The starting design is an antibody Fv directed at a bacterial DUF192 domain-containing protein. Its structures and every change in binding described here come from computation, not experiment.

Target: MSRAERVFGPGPHTLTCDGRAVAPVAVAETSATRGKGLSGTDRVEGALWITRCPSVHMVGMRYPIDVAVVDRDGVVLLVKTIKPWTGGTWFRRHASATVEAPAGAMASWGVVPGSRLAVDRSRAHASGEDR

Starting design: VH: QVQLVQSGAEVKKPGASVKVSCKASGYNLLQDLIHWVRQAPGQRLEWMGDIYMASGTKGYNQKFKGRVTITRDTSASTAYMELSSLRSEDTAVYYCARDLDQQGLSWGQGTLVTVSS VL: DIVMTQSPLSLPVTPGEPASISCRSRQSLVDSNGNTYLAWYLQKPGQSPQLLIYKGSNRASGVPDRFSGSGSGTDFTLKISRVEAEDVGVYYCFQSLGETLTFGGGTKLEIK

Structure prediction before any mutation:
């Protein structure tokens, strides 16, 4: 007997780090998708880029994630692994967007403060649902 | 507890520049956001700007635009604030502070800069 | 810039009596996620500012429970239930929501 697993992603776009493709990425651009984030899921495949998101909240999160906070140019201000139930939101000055990923993923992709992250929409990536 | 240590007091003439340093004893500031704040005698605290130590991303109070330069040296784990074209009104104590991510600021000891003819 | 207005400017208090300091901002310091970007600092004579309250109402580590912060939106209050001689200094409210960080004008607490 097992519970249904809800997996976020993978998104249709490509996340790049200093020009290198590192993962598929979804982009949350509406107020609903930006507010929901990864809440209500059991794990994430690839990354989630949340636009106009200077802070991270962990409401409804069931698993640890890696978070990179970027400025308006995509430059990483900080990288942190956030455990579920460790609190609400935190805010970083000069932040423009938040990138969420599986715990450990930022390290494996070589994402550090000062890296430049971007979404490459010119390369489609396979996903479970395409729209 | 992280203790920020700033460079010593300075006496300057009008028109000169001053550069104040800030680092932590036994702690690497590389993951920190560092603020600069000043306080003239009898006046309120006044934010001057900030810098992310790792990325070098910085912001300035527009009041000081063109006169303040905030930099860092990642290998020395040190933040710097330079104020140019000094005037007597710039006489103040200059503080650096660590941003504790909505848990307030943790302040250095302050550096007195006196600008006099 | 978010203007921060404190009152009173000077607060003489008899030891053992309560004190209350008001801070008003020109715009809300609470964001859409419910975060409050208001802190209180005490600057004792000859010292750097030290944190008393963050997020509007949370006491910083080591701060006595006679200090409490309250309020929301644009109106915030720092209370000291029983003033002690060591509480002398200038109290500042501080906002970190705006692009420019700003402080209140200060409230000088004195023992009379």
């Amino acid at each position: 007997m097992s519970r249904a697993e809800r997996v976020f992603g993978p998104g249709p776009h490509t996340l790049t780090c200093d020009g290198r493709a590192v993962a598929p990425v979804a982009v949350a651009e509406t107020s609903a998708t930006r507010g929901k984030g990864l809440s209500g899921t059991d794990r994430v495949e690839g990354a989630l880029w949340i636009t106009r998101c200077p802070s991270v909240h962990m409401v409804g999160m069931r698993y640890p994630i890696d978070v990179a906070v970027v400025d308006r140019d995509g430059v990483v201000l900080l990288v942190k692994t956030i455990k579920p139930w460790t609190g609400g939101t935190w805010f970083r000055r000069h932040a423009s967007a938040t990138v969420e990923a599986p715990a450990g993923a930022m390290a494996s992709w070589g994402v550090v403060p000062g890296s430049r992250l971007a979404v490459d929409r010119s390369r489609a990536h396979a996903s479970g649902e395409d729209r | 507890q992280v203790q920020l240590v700033q460079s010593g007091a300075e006496v300057k003439k009008p028109g000169a520049s001053v550069k104040v340093s800030c680092k932590a004893s036994g702690y690497n500031l590389l993951q920190d956001l560092i603020h600069w704040v000043r306080q003239a005698p009898g006046q309120r605290l006044e934010w001057m700007g900030d810098i992310y130590m790792a990325s070098g991303t910085k912001g300035y109070n527009q009041k000081f635009k063109g006169r303040v330069t905030i930099t860092r040296d990642t290998s020395a784990s040190t933040a710097y604030m330079e104020l140019s074209s000094l005037r007597s009104e710039d006489t103040a104590v200059y503080y650096c502070a660590r941003d504790l991510d909505q848990q307030g600021l943790s302040w250095g000891q302050g550096t007195l800069v006196t600008v006099s003819s | 810039d978010i203007v921060m207005t404190q009152s009173p400017l000077s607060l003489p208090v008899t030891p053992g009596e309560p004190a209350s300091i008001s801070c008003r901002s020109r715009q809300s310091l609470v964001d859409s996620n419910g975060n409050t970007y208001l802190a209180w600092y005490l600057q004792k004579p000859g010292q750097s500012p030290q944190l008393l309250i963050y997020k509007g109402s949370n006491r910083a580590s080591g701060v006595p429970d006679r200090f409490s912060g309250s309020g929301s939106g644009t109106d915030f209050t720092l209370k000291i239930s029983r003033v002690e001689a060591e509480d002398v200094g200038v109290y500042y409210c501080f906002q970190s929501l705006g692009e420019t960080l700003t402080f209140g004008g200060g409230t000088k607490l004195e023992i009379k």

Numbering is sequential along each chain. The Fv sits against several target strands and the loop carrying R92, R93 and H94. Target R93 forms a salt bridge with heavy-chain D50, rests against heavy-chain L33 and light-chain L101, and hydrogen-bonds to the CDR-L3 backbone. CDR-H2 reaches target D71, L77, H94 and P113, while CDR-L1 meets target T89 and F91.

## Round 1: heavy-chain G59S and D101I

Heavy-chain G59 grazes target H94, and heavy-chain D101 lies at the edge of target W90 and R92. With G59S and D101I together, predicted affinity falls sharply. The variant has no reliable pose, so neither substitution can be singled out, and the starting design remains the working design.

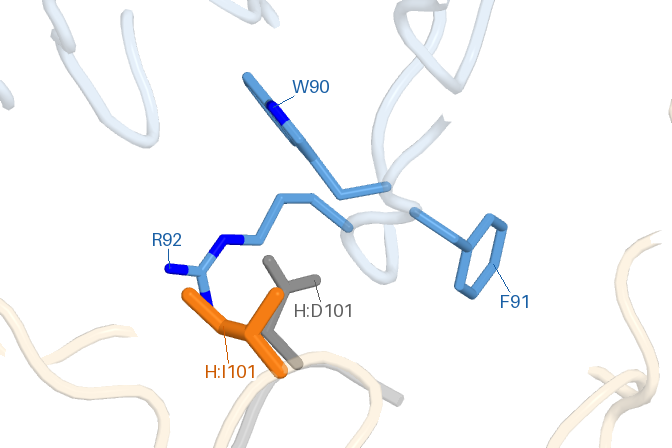
Heavy-chain D101I, overlaid on the earlier pose near target W90, F91 and R92, with the old side chain gray, the new one orange and the target blue. Throughout, dashed lines are the polar contacts of just the one model drawn; some don't hold up in repeat predictions, and the text doesn't count them.

## Round 2: light-chain S96P and L101V

In CDR-L3, S96 only brushes target F91 and R93, while L101 rests against R93. For the S96P and L101V variant, predicted binding improves. The P96 backbone hydrogen-bonds to R93, and V101 keeps its contact. Light-chain L97 gains packing on target F91 as heavy-chain Q102 loses it. Proline may stiffen the loop in a useful shape, though valine could also contribute. Both substitutions enter the working design.

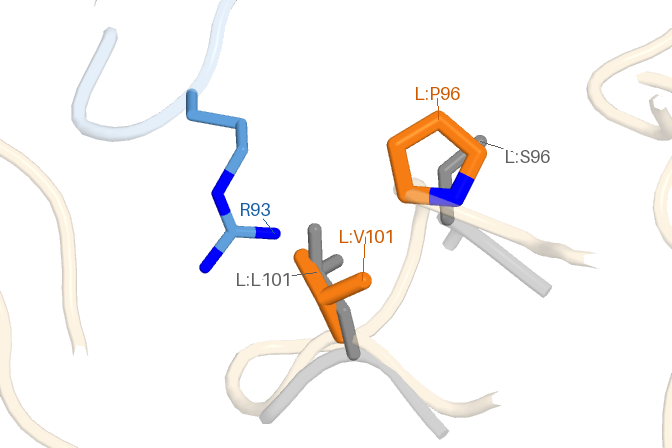
Light-chain S96P and L101V beside target R93.

## Round 3: heavy-chain D101K

Heavy-chain D101 now lies against target R92 in a salt bridge. Under D101K, computed affinity holds about steady. K101 brings a like charge near R92 but packs against it and target W90, which light-chain K55 also reaches. The added packing may offset the lost charge pair. The working design keeps D101.

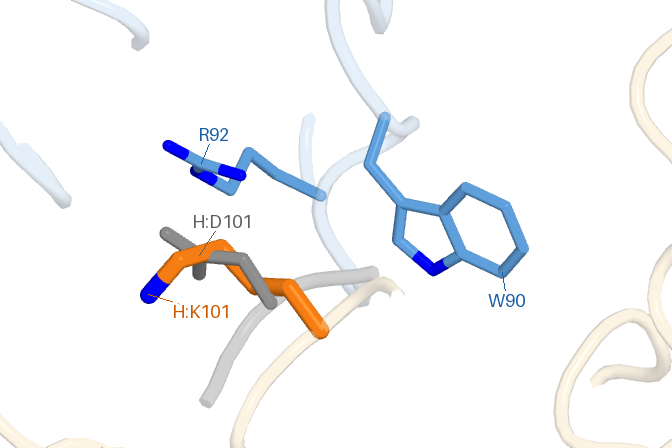
Heavy-chain D101K with target W90 and R92.

## Round 4: heavy-chain A54Y and S55M

Consider A54Y and S55M in CDR-H2, where A54 contacts target P113 and S55 skims target V75, V76, L77 and G114. Predicted affinity is greatly lowered, and no dependable pose emerges. Two larger side chains may crowd this loop against the target. Neither is kept.

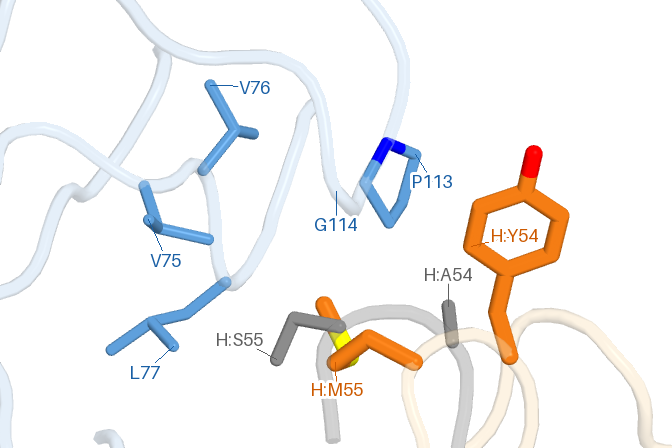
Heavy-chain A54Y and S55M near target V75, V76, L77, P113 and G114.

## Round 5: light-chain E99D

Light-chain E99 hydrogen-bonds to target R93 through its backbone. For the E99D variant, modelled binding persists essentially unchanged. D99 makes the same bond, which presumably does not depend on side-chain length. The working design retains E99.

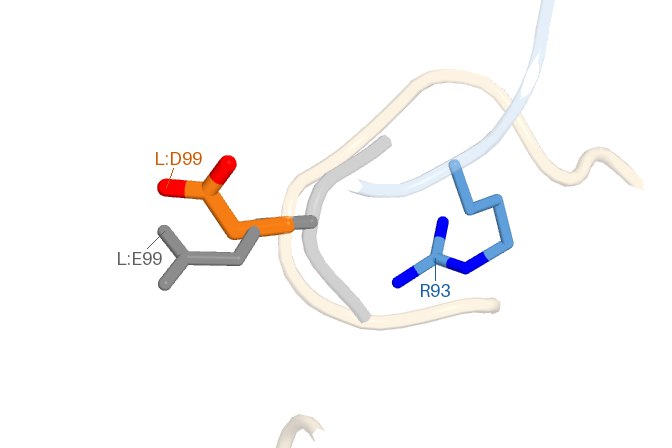
Light-chain E99D beside target R93.

## Round 6: heavy-chain L33I and S55R

Heavy-chain L33 lies against target R93, and heavy-chain S55 lightly touches the target patch of V75, V76, L77 and G114. Under L33I and S55R, predicted affinity goes down steeply, leaving the pose uncertain. A long, charged arginine may suit that nonpolar patch poorly, but the change in branching at position 33 could also matter. Both are dropped.

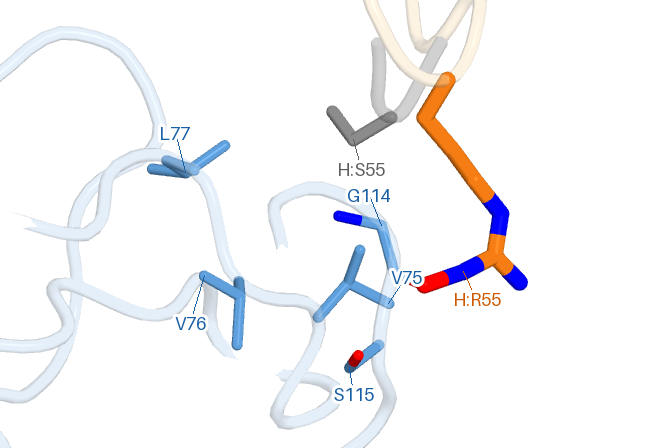
Heavy-chain S55R near target V75, V76, L77, G114 and S115.

## Round 7: heavy-chain S55A

Consider S55A alone, at the serine bordering target V75, V76, L77 and G114. Relative to the working design, predicted affinity is raised. A55 touches the same residues just as lightly, so the contacts do not explain the gain. Removing a hydroxyl from nonpolar surroundings, without adding bulk, plausibly helps. S55A is carried forward.

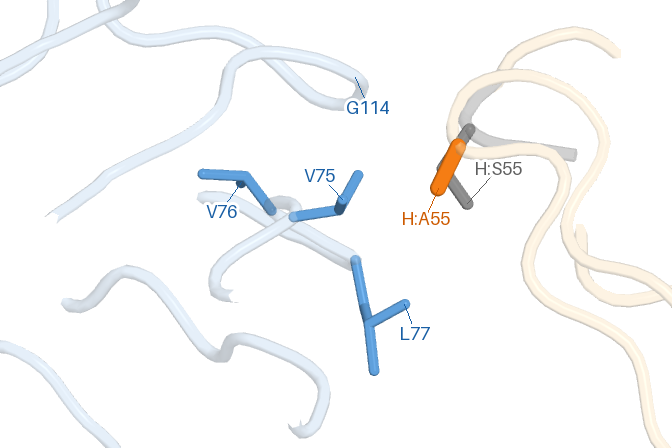
Heavy-chain S55A with target V75, V76, L77 and G114.

## Round 8: light-chain N35Q and P96W

Light-chain N35 hydrogen-bonds to target T89, and the light-chain P96 backbone to target R93. For the N35Q and P96W variant, predicted binding deteriorates. Q35 touches T89 without a hydrogen bond, while W96 preserves the backbone bond. The missing bond or the loss of proline's rigidity could be responsible. The pair is set aside.

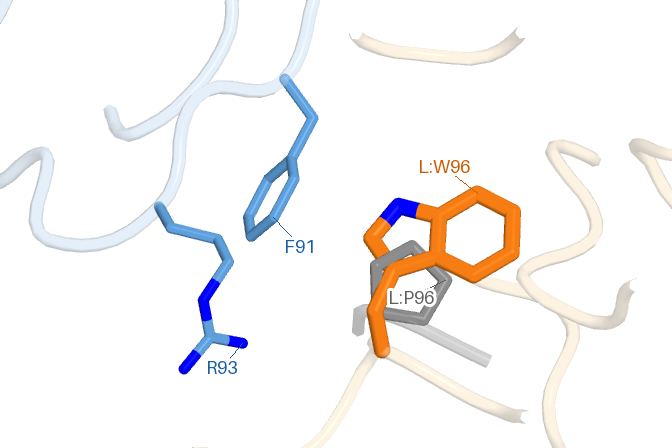
Light-chain P96W near target F91 and R93.

## Round 9: light-chain L97P

Light-chain L97 sits against the ring of target F91. Under L97P, computed affinity goes down markedly. P97 hardly reaches F91. Heavy-chain W47 gains contact with target R93, but heavy-chain D50 and D101 lose their packing on target H94 and R92, respectively. Proline probably removes a useful hydrophobic contact and distorts the loop. L97 stays.

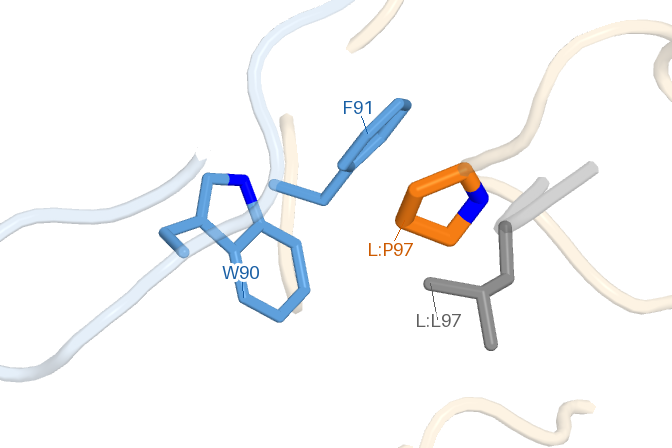
Light-chain L97P near target W90 and F91, with the earlier binder overlaid on the new pose.

## Round 10: heavy-chain A55Y

Consider A55Y, at the alanine just touching target V75, V76, L77 and G114. Predicted affinity is much lowered, and the variant cannot be placed with confidence. The space probably has no room for an aromatic ring. The working design keeps A55.

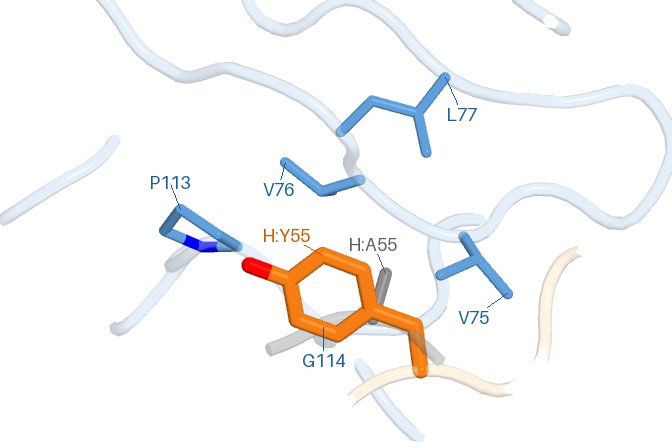
Heavy-chain A55Y near target V75, V76, L77, P113 and G114.

## Round 11: heavy-chain T57V and light-chain G98D

Heavy-chain T57 hydrogen-bonds to target D71 and nestles against D71, L77 and H94, while the light-chain G98 backbone bonds to target R93. For the T57V and G98D variant, modelled binding weakens. V57 contacts target V75 and L77 but loses D71 and H94. D98 retains the backbone bond, and heavy-chain D101 loses packing on target R92. The missing threonine hydroxyl is a plausible cause, although G98D is not excluded. Neither is adopted.

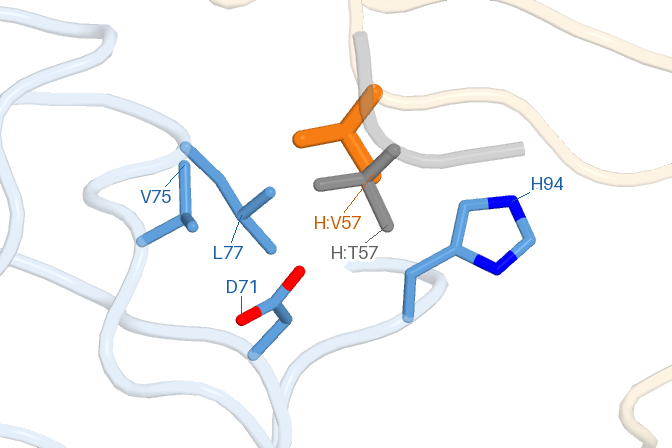
Heavy-chain T57V with target D71, V75, L77 and H94.

## Round 12: heavy-chain G59L

Heavy-chain G59 makes only glancing contact with target H94. Under G59L, predicted affinity goes down sharply. L59 packs against H94, but heavy-chain Y52 loses its packing on target R93. The added bulk appears to disturb a more valuable neighboring contact, and G59 is retained.

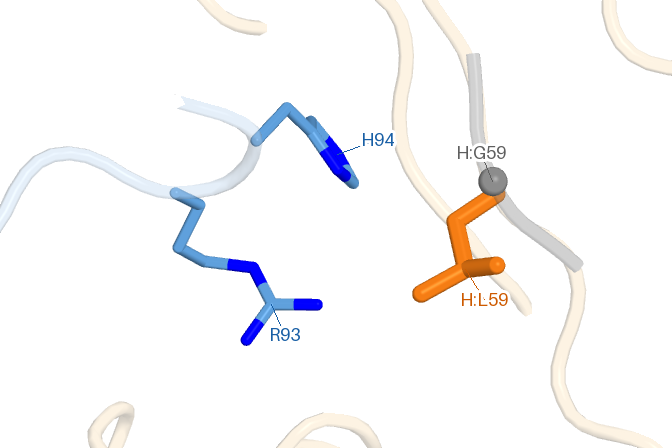
Heavy-chain G59L beside target R93 and H94.

## Round 13: heavy-chain T57L and light-chain E99D

Consider T57L with E99D. Heavy-chain T57 engages target D71, L77 and H94, and the light-chain E99 backbone bonds to target R93. Predicted affinity is lowered substantially. D99 keeps its bond, but L57 contacts only H94 and the pose shifts. Heavy-chain L33 leaves R93 and D50 leaves H94, while heavy-chain D101 finds target K80, T89 and W90. Since E99D alone is neutral in round 5, the likely cause is leucine, which is bulkier than threonine and cannot hydrogen-bond to D71. Both are discarded.

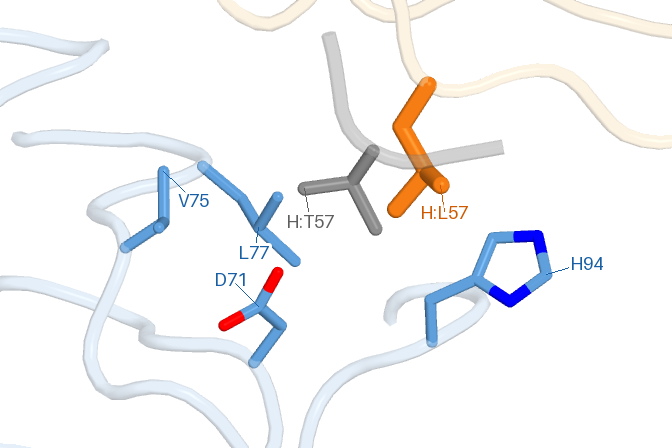
Heavy-chain T57L near target D71, V75, L77 and H94.

## Round 14: heavy-chain Y52F and light-chain V101L

Heavy-chain Y52 lies against target L77, R93 and H94 and hydrogen-bonds to the R93 backbone. Light-chain V101 also contacts R93. For the Y52F and V101L variant, predicted binding deteriorates. F52 keeps L77 and H94 but trades R93 for target R92, losing the hydrogen bond. L101 still touches R93, yet light-chain P96 and L97 lose the contacts gained in round 2. Either the missing hydroxyl or the restored leucine may loosen the fit. The working design is unchanged.

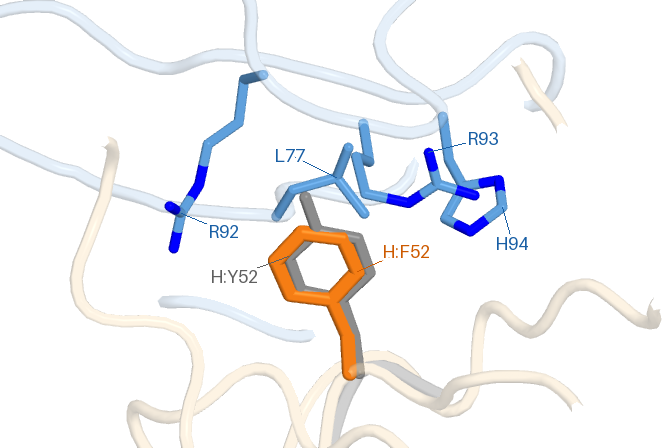
Heavy-chain Y52F with target L77, R92, R93 and H94.

## Round 15: heavy-chain A55M

Heavy-chain A55 sits at the margin of target V75, V76, L77 and G114. Under A55M, computed affinity goes down steeply. M55 packs against V75 and G114, and new heavy-chain salt bridges reach target K80 and R92. However, heavy-chain L33 and Y52 lose their packing on target R93, and D50 on target H94. Methionine seems to pry the binder away from these central contacts, so A55 stays.

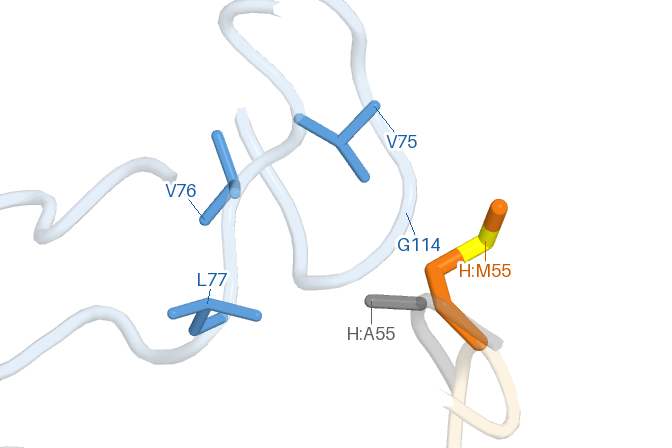
Heavy-chain A55M with target V75, V76, L77 and G114.

## Round 16: heavy-chain G59A and light-chain N33I

Consider G59A with N33I. Heavy-chain G59 brushes target H94, while light-chain N33 hydrogen-bonds to target H57 and contacts target T89. Predicted affinity is lowered. A59 remains marginal to H94, and I33 scarcely meets H57. The lost hydrogen bond is a plausible cause, but even a methyl group at position 59 may carry a cost. Neither is kept.

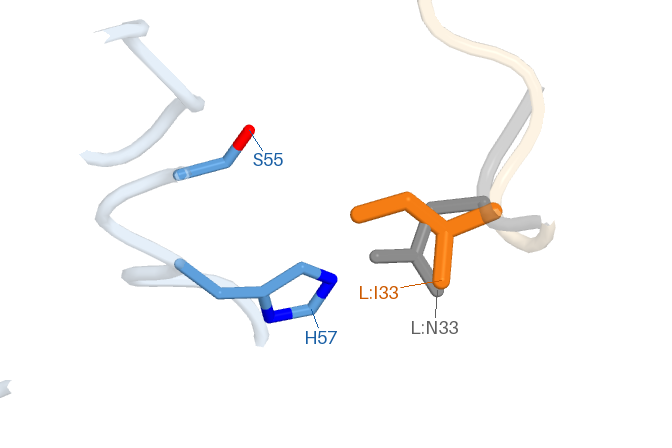
Light-chain N33I near target S55 and H57, with the earlier binder overlaid on the new pose.

## Round 17: heavy-chain Y52R

Heavy-chain Y52 spans target L77, R93 and H94 and bonds to the R93 backbone. For the Y52R variant, predicted binding deteriorates greatly. R52 retains only L77 and places a positive charge near target R92. Lost aromatic packing, the lost hydrogen bond and repulsion probably combine. Y52 is retained.

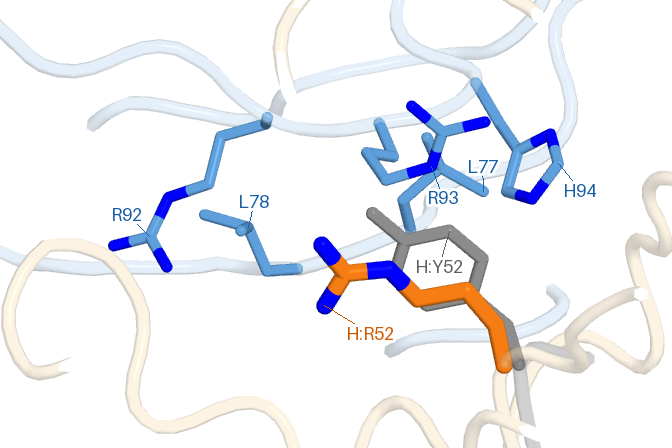
Heavy-chain Y52R near target L77, L78, R92, R93 and H94.

## What the predictions favor

The best design is the one from round 7, carrying light-chain S96P and L101V and heavy-chain S55A. Its interface is confidently modelled, and it is predicted to bind far better than the starting design.

Final design: VH: QVQLVQSGAEVKKPGASVKVSCKASGYNLLQDLIHWVRQAPGQRLEWMGDIYMAAGTKGYNQKFKGRVTITRDTSASTAYMELSSLRSEDTAVYYCARDLDQQGLSWGQGTLVTVSS VL: DIVMTQSPLSLPVTPGEPASISCRSRQSLVDSNGNTYLAWYLQKPGQSPQLLIYKGSNRASGVPDRFSGSGSGTDFTLKISRVEAEDVGVYYCFQPLGETVTFGGGTKLEIK

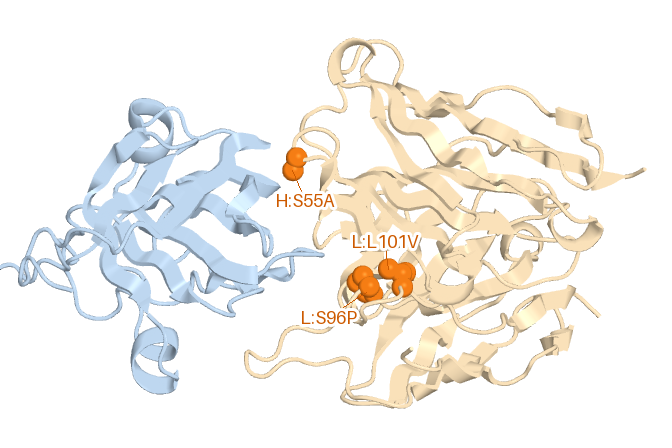
The final complex, with the target pale blue, the binder pale orange and side chains that differ from the start as orange spheres.

The predictions favor a close fit around target R93 and H94. On the heavy chain, this comes from acidic D50, hydrophobic L33 and Y52 with its ring and hydroxyl. The light-chain backbone at 96, 98 and 99 also bonds to R93, with P96 and V101 favored as a pair. Around this center, the models support leucine at light-chain 97 for target F91, and compact hydrogen-bonding side chains: heavy-chain T57 for target D71, and light-chain N33 and N35 for target H57 and T89. The evidence for those three polar residues comes from paired substitutions.

Heavy-chain 55 does best with alanine and 59 with glycine, whereas light-chain 99 accepts either acid and heavy-chain 101 tolerates lysine. The changes to avoid are bulk at heavy-chain 55, 57 or 59, arginine at heavy-chain 52 and proline at light-chain 97. In these models, new contacts do not make up for loosening the hold on target R93 and H94.